The target is a PadR family transcriptional regulator from Alphaproteobacteria, possibly a single domain of it, and the binder is a 124-residue nanobody. Every structure and binding outcome here comes from computational prediction, not measurement.

Target sequence: MTRTRVPSPQTKKILSALLDEGDRGDYGYELIRRLGIKSGTLYPILMRLADQGFMEAEWRDPSPPGRPPRQVYRLTARGVELARQNPPELGRNVRASTGPATA

Starting design: QVQLQESGGGLVQAGGSLRLSCAASEHTSRILLGGWFRQAPGKEREFVAAINLMGGTTYYADSVKGRFTISRDNAKRTQYLQMSSLKPEDTAVYYCAAGRIFSINFKEERYDYWGQGTQVTVSS

Co-folded model of the target and the binder:
């Protein structure tokens, strides 16, 4: 794979969050809540990552039973490498205690 | 439980076309990956085409790009493989497949459900 595009700051945050979750992956609503990224921004990024081979998606049944299943997202091996090569910038990797972060 | 059934196979002359259909026995709303594989006599089963059911992106083996088109009709619970410009080397048993996990590696273990196969024979 050639060295071409640097992921956006929001993509780097998403990659880092998924890297931390490993094979377990994470739900879209948790990524929205934890990263402060709106659904209209998050899901197009997830779709691009999936189509580029950096991410997988699956339905996961809830525990306990009785709630609707939800899609879970996790990095592929290629996605792990991308995330490790593109860590988020300092001060944008976590929610700040004051002021909004640039994203 | 999902069961898949292929139809539309048969004998066709080189340069001809066929459309394969794959119907599911029940609703497949939890499927994220559709696919087609084929197996020629004496060879391992090989990937032909896949479709990402989240956004509709399609993927093809190099040997079939530009000649085959995968599609899906969710209302009919049916996926299709439109085959054009058929060659004798396309002769194989064609299997439809479906998976709960979307991944672009397209290995057979990504597919949870398989049809029984339909024969396509392309005469020269």

The starting design cannot be placed on the target with confidence. Each candidate is built from the incumbent, the best design so far, and compared with it. Residues are numbered sequentially along each chain, not by an antibody scheme.

If F102->W were made in the binder's CDR3, would predicted binding suffer?

Result: Yes, it would. Tryptophan is a bulkier aromatic than phenylalanine, but neither design has a reliable pose, so contacts cannot explain the decline. The starting design remains the incumbent.

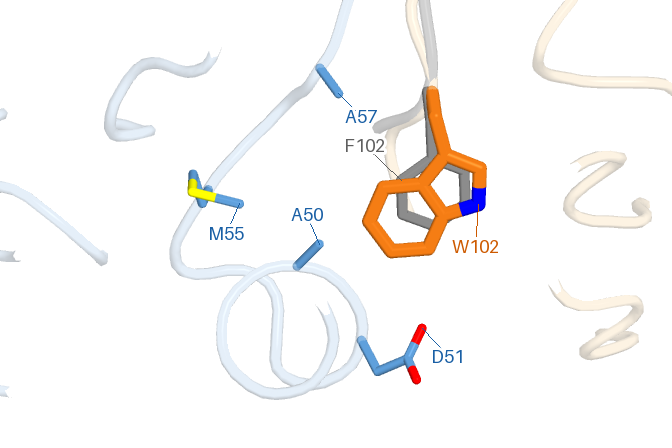
F102->W near target A50, D51, M55 and A57, with the old side chain gray, the new one orange and target residues blue. The close-ups each come from a single predicted structure, whose polar contacts are dashed; a bond that most other predictions lack is treated as absent in the text.

What is the verdict on I31->V in CDR1: tighter, looser or the same predicted binding?

Result: Tighter. The nanobody now settles into a pose, with V31, a methyl group smaller than isoleucine, just grazing the target's W59. So faint a contact hardly explains the gain, and the smaller side chain may instead help the loop sit well. This candidate becomes the incumbent.

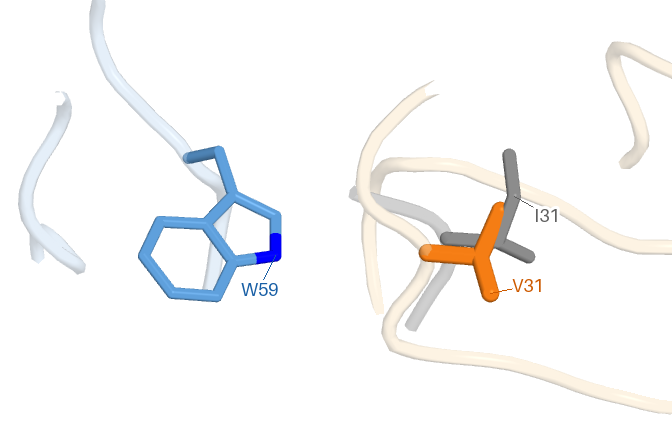
I31->V with target W59.

What happens to modelled binding with I101->L in CDR3?

Result: It gets weaker. I101 rests against E58 on a target strand, whereas the leucine version has no dependable pose. The two side chains are equally large and similarly hydrophobic, which suggests that isoleucine's branching close to the backbone matters here. I101 stays.

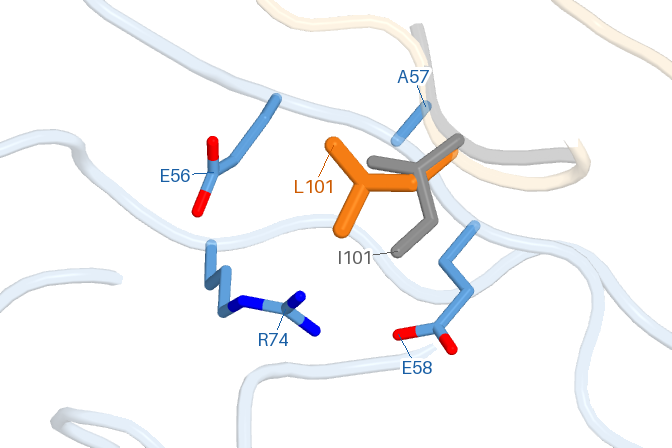
I101->L with target E56, A57, E58 and R74.

Is T57->S, in CDR2, predicted to strengthen or weaken binding?

Result: Neither; predicted binding stays about the same. T57 both hydrogen-bonds to and leans on D51, in a target helix. Serine keeps the hydrogen bond but gives up the packing, so the hydroxyl seems more useful than the methyl. The incumbent keeps threonine.

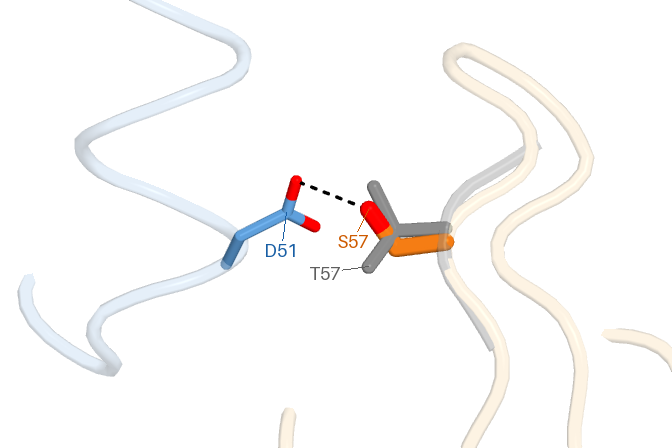
T57->S with target D51.

Is S103->F, in CDR3, tolerated without loss of predicted affinity?

Result: No, a great deal is lost. The small, polar S103 lies against the target's E56, and with phenylalanine the pose becomes uncertain. A large nonpolar ring probably finds neither room nor a suitable partner beside that acidic residue. The edit is dropped.

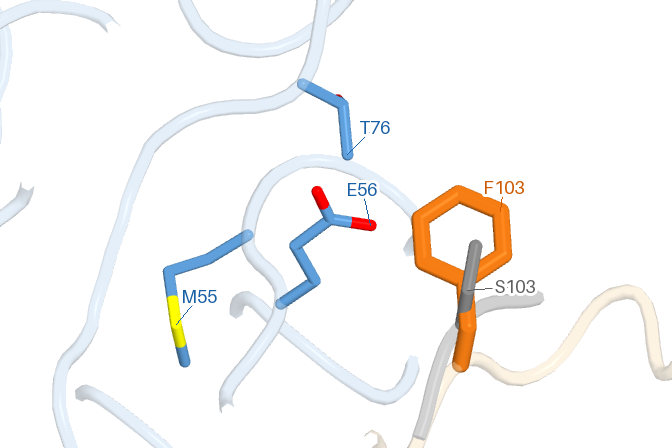
S103->F with target M55, E56 and T76.

If N52->D were made in CDR2, would predicted binding suffer?

Result: Yes, severely. N52 hydrogen-bonds to the target's D51, while the aspartate version cannot be placed reliably. Aspartate has nearly the same shape, but it replaces a hydrogen-bond donor with a negative charge, which D51 would likely repel. N52 stays.

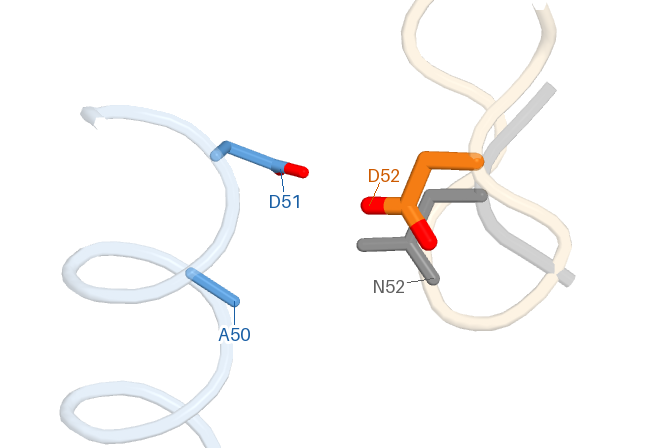
N52->D with target A50 and D51.

Does I104->A in CDR3 give tighter, looser or the same modelled binding?

Result: Much tighter. I104 presses on G53 in a target loop, whereas alanine only brushes A50, D51 and G53. Meanwhile, the binder's I101 gains packing against E56. The isoleucine may have been propping CDR3 away from the surface, so that trimming it lets the loop seat better. The new incumbent carries V31 and A104.

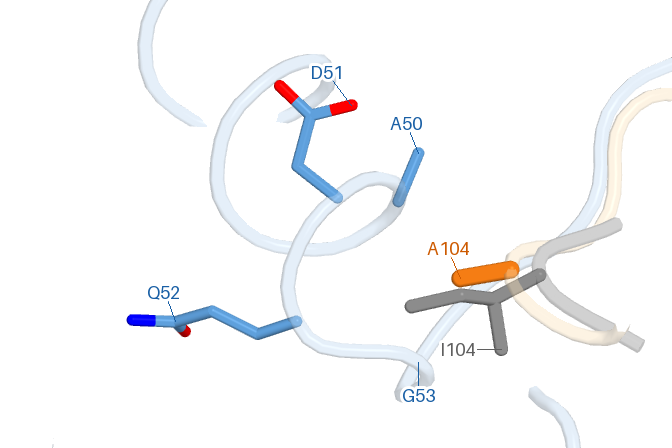
I104->A with target A50, D51, Q52 and G53.

What happens to predicted binding with L32->M in CDR1?

Result: It weakens. L32 lies along target strand residues A57, E58 and W59. Methionine keeps those partners and also reaches Q71, so the contacts alone do not explain the loss. Its flexible chain may fit less snugly than branched leucine. The incumbent stands.

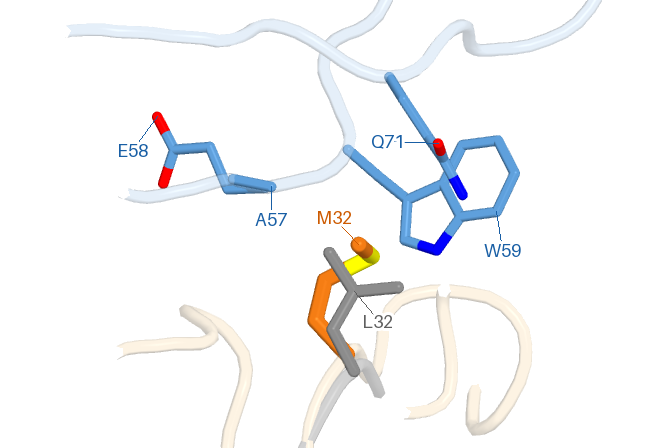
L32->M with target A57, E58, W59 and Q71.

Is F102->L, in CDR3, predicted to strengthen or weaken binding?

Result: Neither; the prediction is roughly unchanged. F102 packs against the target's A50, and its backbone hydrogen-bonds to the backbone of A57. Leucine preserves both and adds packing on M47 and A57. Elsewhere, the binder's M54 loses touch with target A57, and I101 with E58, so gains and losses may cancel. An aromatic ring appears unnecessary, but the incumbent keeps F102.

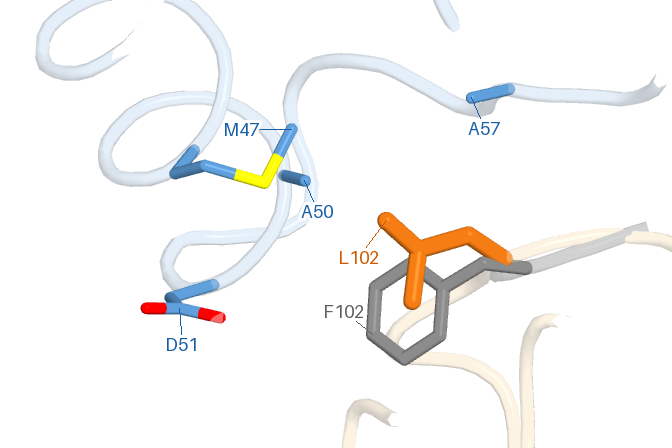
F102->L with target M47, A50, D51 and A57.

Is G34->L, in CDR1, tolerated without loss of modelled affinity?

Result: No, affinity is predicted to fall. Neither residue makes a lasting contact with the target, although the binder's M54 picks up target Y73. The cause may be internal, with a bulky side chain disturbing the nanobody's loops where glycine had none. G34 stays.

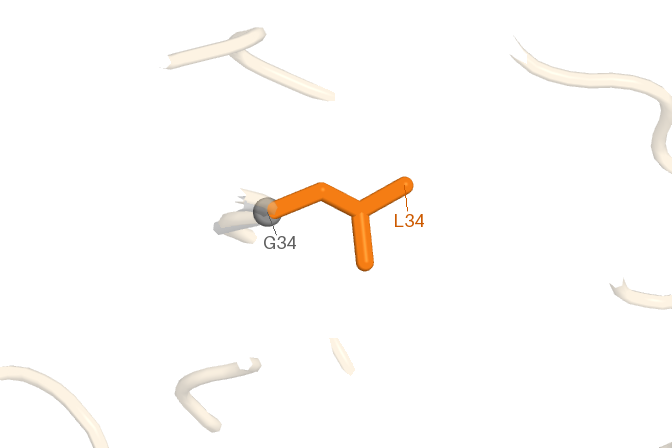
G34->L, with no target residue close enough to be drawn.

If the binder's CDR2 took the edit Y59->E, would predicted binding suffer?

Result: Yes, badly. The tyrosine hydrogen-bonds to the target's D51, and with glutamate no trustworthy pose remains. The edit removes a ring and brings a negative charge toward an aspartate, so repulsion is a plausible cause, as with N52->D. It is discarded.

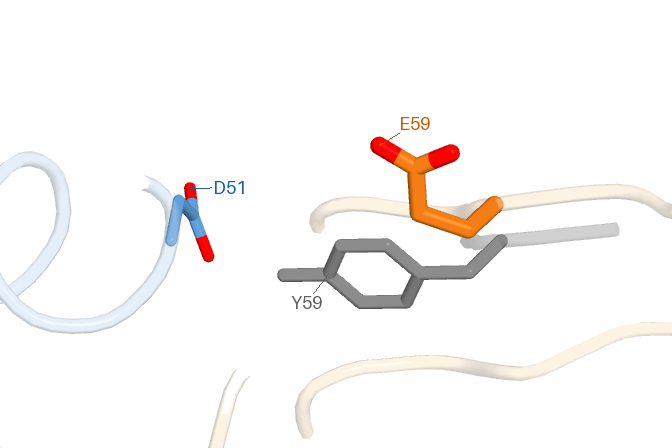
Y59->E with target D51.

What is the verdict on Y59->F at that same position: tighter, looser or equal predicted binding?

Result: Tighter. Removing the hydroxyl ends the hydrogen bond to the target's D51, and the ring packs against that residue instead. Taken with the glutamate result, this suggests that the position benefits from an uncharged ring and can spare the hydrogen bond. F59 joins V31 and A104 in the incumbent.

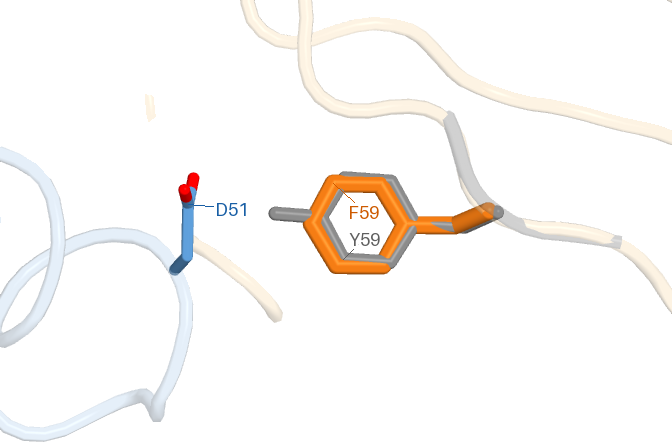
Y59->F with target D51.

What happens to modelled binding if L32->M is made in CDR1 with F59 now in place?

Result: It gets weaker again. Methionine once more adds target Q71 to leucine's partners A57, E58 and W59. The repeat on a second background shows that touching more of the target need not improve a prediction. L32 stays.

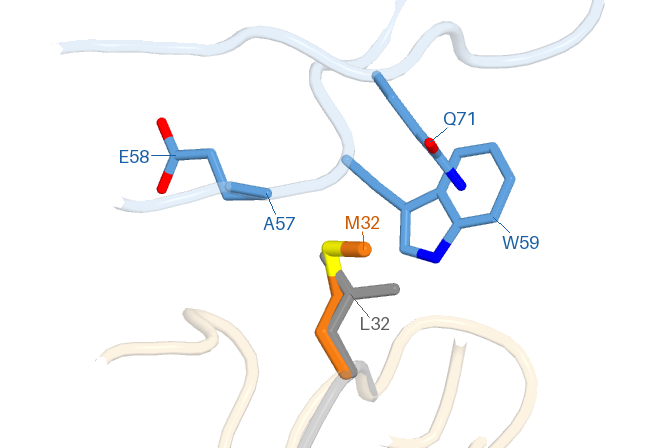
L32->M with target A57, E58, W59 and Q71.

Is M54->F, in CDR2, predicted to strengthen or weaken binding?

Result: It is predicted to weaken it. M54 spans M47 on the target's helix and A57 and Q71 on its strands. Phenylalanine keeps M47 and Q71 but trades A57 for target W59. The binder's R30 also loses its packing on W59, while L32 gains Q71. The rigid ring seems to rearrange its neighbors without filling methionine's place, and the incumbent stands.

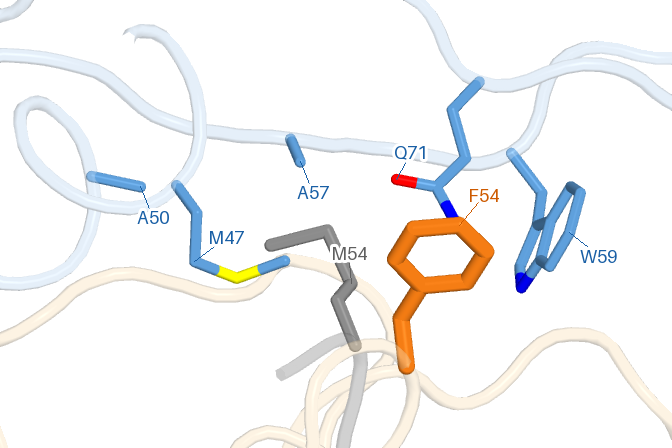
M54->F with target M47, A50, A57, W59 and Q71.

Is M54->L tolerated there without loss of predicted affinity?

Result: No, it falls. Leucine holds on to target M47 and Q71 but, like phenylalanine, misses A57. Methionine's slender, unbranched chain may follow the space between helix and strands better than either replacement. M54 stays.

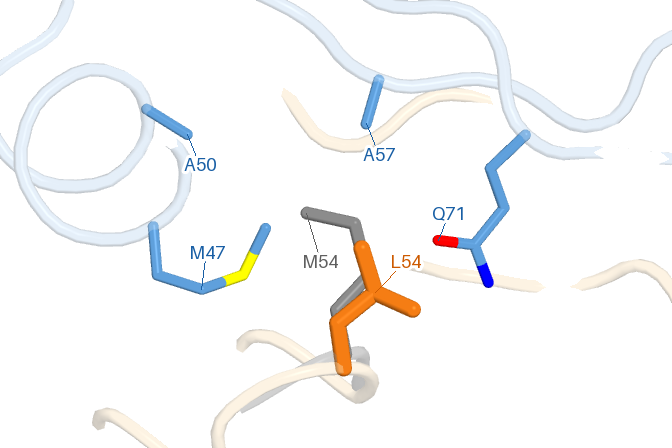
M54->L with target M47, A50, A57 and Q71.

If L32->T were made in CDR1, would predicted binding suffer?

Result: Yes, it would. The shorter, more polar threonine keeps target E58 but no longer reaches A57 or W59, and the binder's S103 loses its hydrogen bond to E56. With methionine also faring worse, this spot seems to suit leucine's shape as well as its hydrophobicity. The edit is dropped.

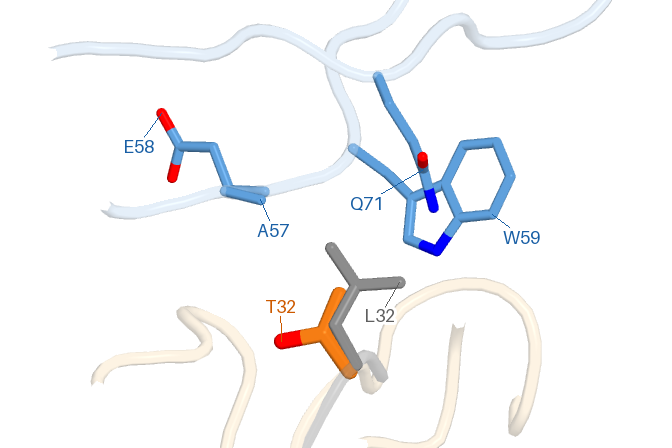
L32->T with target A57, E58, W59 and Q71.

The best design overall carries I31->V, I104->A and Y59->F. It is predicted to bind far better than the start, with moderate confidence in the modelled interface.

Final design: QVQLQESGGGLVQAGGSLRLSCAASEHTSRVLLGGWFRQAPGKEREFVAAINLMGGTTFYADSVKGRFTISRDNAKRTQYLQMSSLKPEDTAVYYCAAGRIFSANFKEERYDYWGQGTQVTVSS

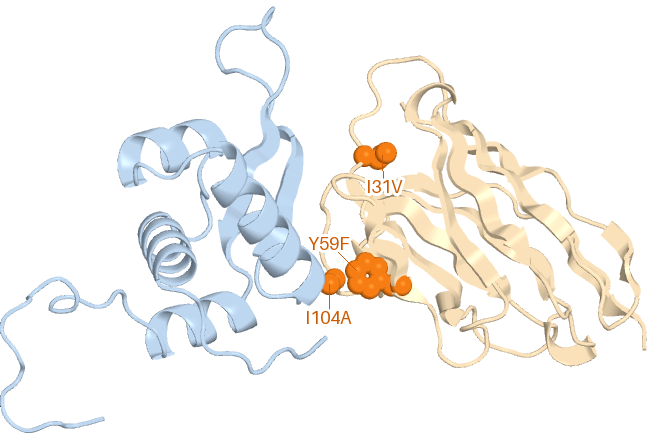
The final complex, with the target pale blue, the binder pale orange and the side chains that differ from the start as orange spheres.

What, then, do the predictions favor against this target? They favor a binder that covers both the helix bearing M47, A50 and D51 and the strand running from E56 to W59. Around the target's D51, they prefer uncharged CDR2 residues: a hydrogen-bonding asparagine at 52, threonine or serine at 57, and a phenylalanine ring at 59.

Hydrophobic binder residues of particular shapes carry the packing. Leucine at 32 lies along target A57, E58 and W59, methionine at 54 bridges M47, A57 and Q71, and isoleucine at 101 rests on E56 and E58. Position 102 accepts phenylalanine or leucine, packing on A50 and pairing backbones with A57.

A small polar side chain suits binder position 103, where serine hydrogen-bonds to target E56. The binder's R110 forms a salt bridge with E56, and its R30 forms one with D61 while packing on W59 and P69, though neither arginine is tested by an edit.

The predictions also favor keeping binder positions 31, 34 and 104 small, with valine, glycine and alanine. They argue against acidic side chains facing D51, added bulk at 102 or 103, and the assumption that a similar hydrophobic residue will serve at 32, 54 or 101.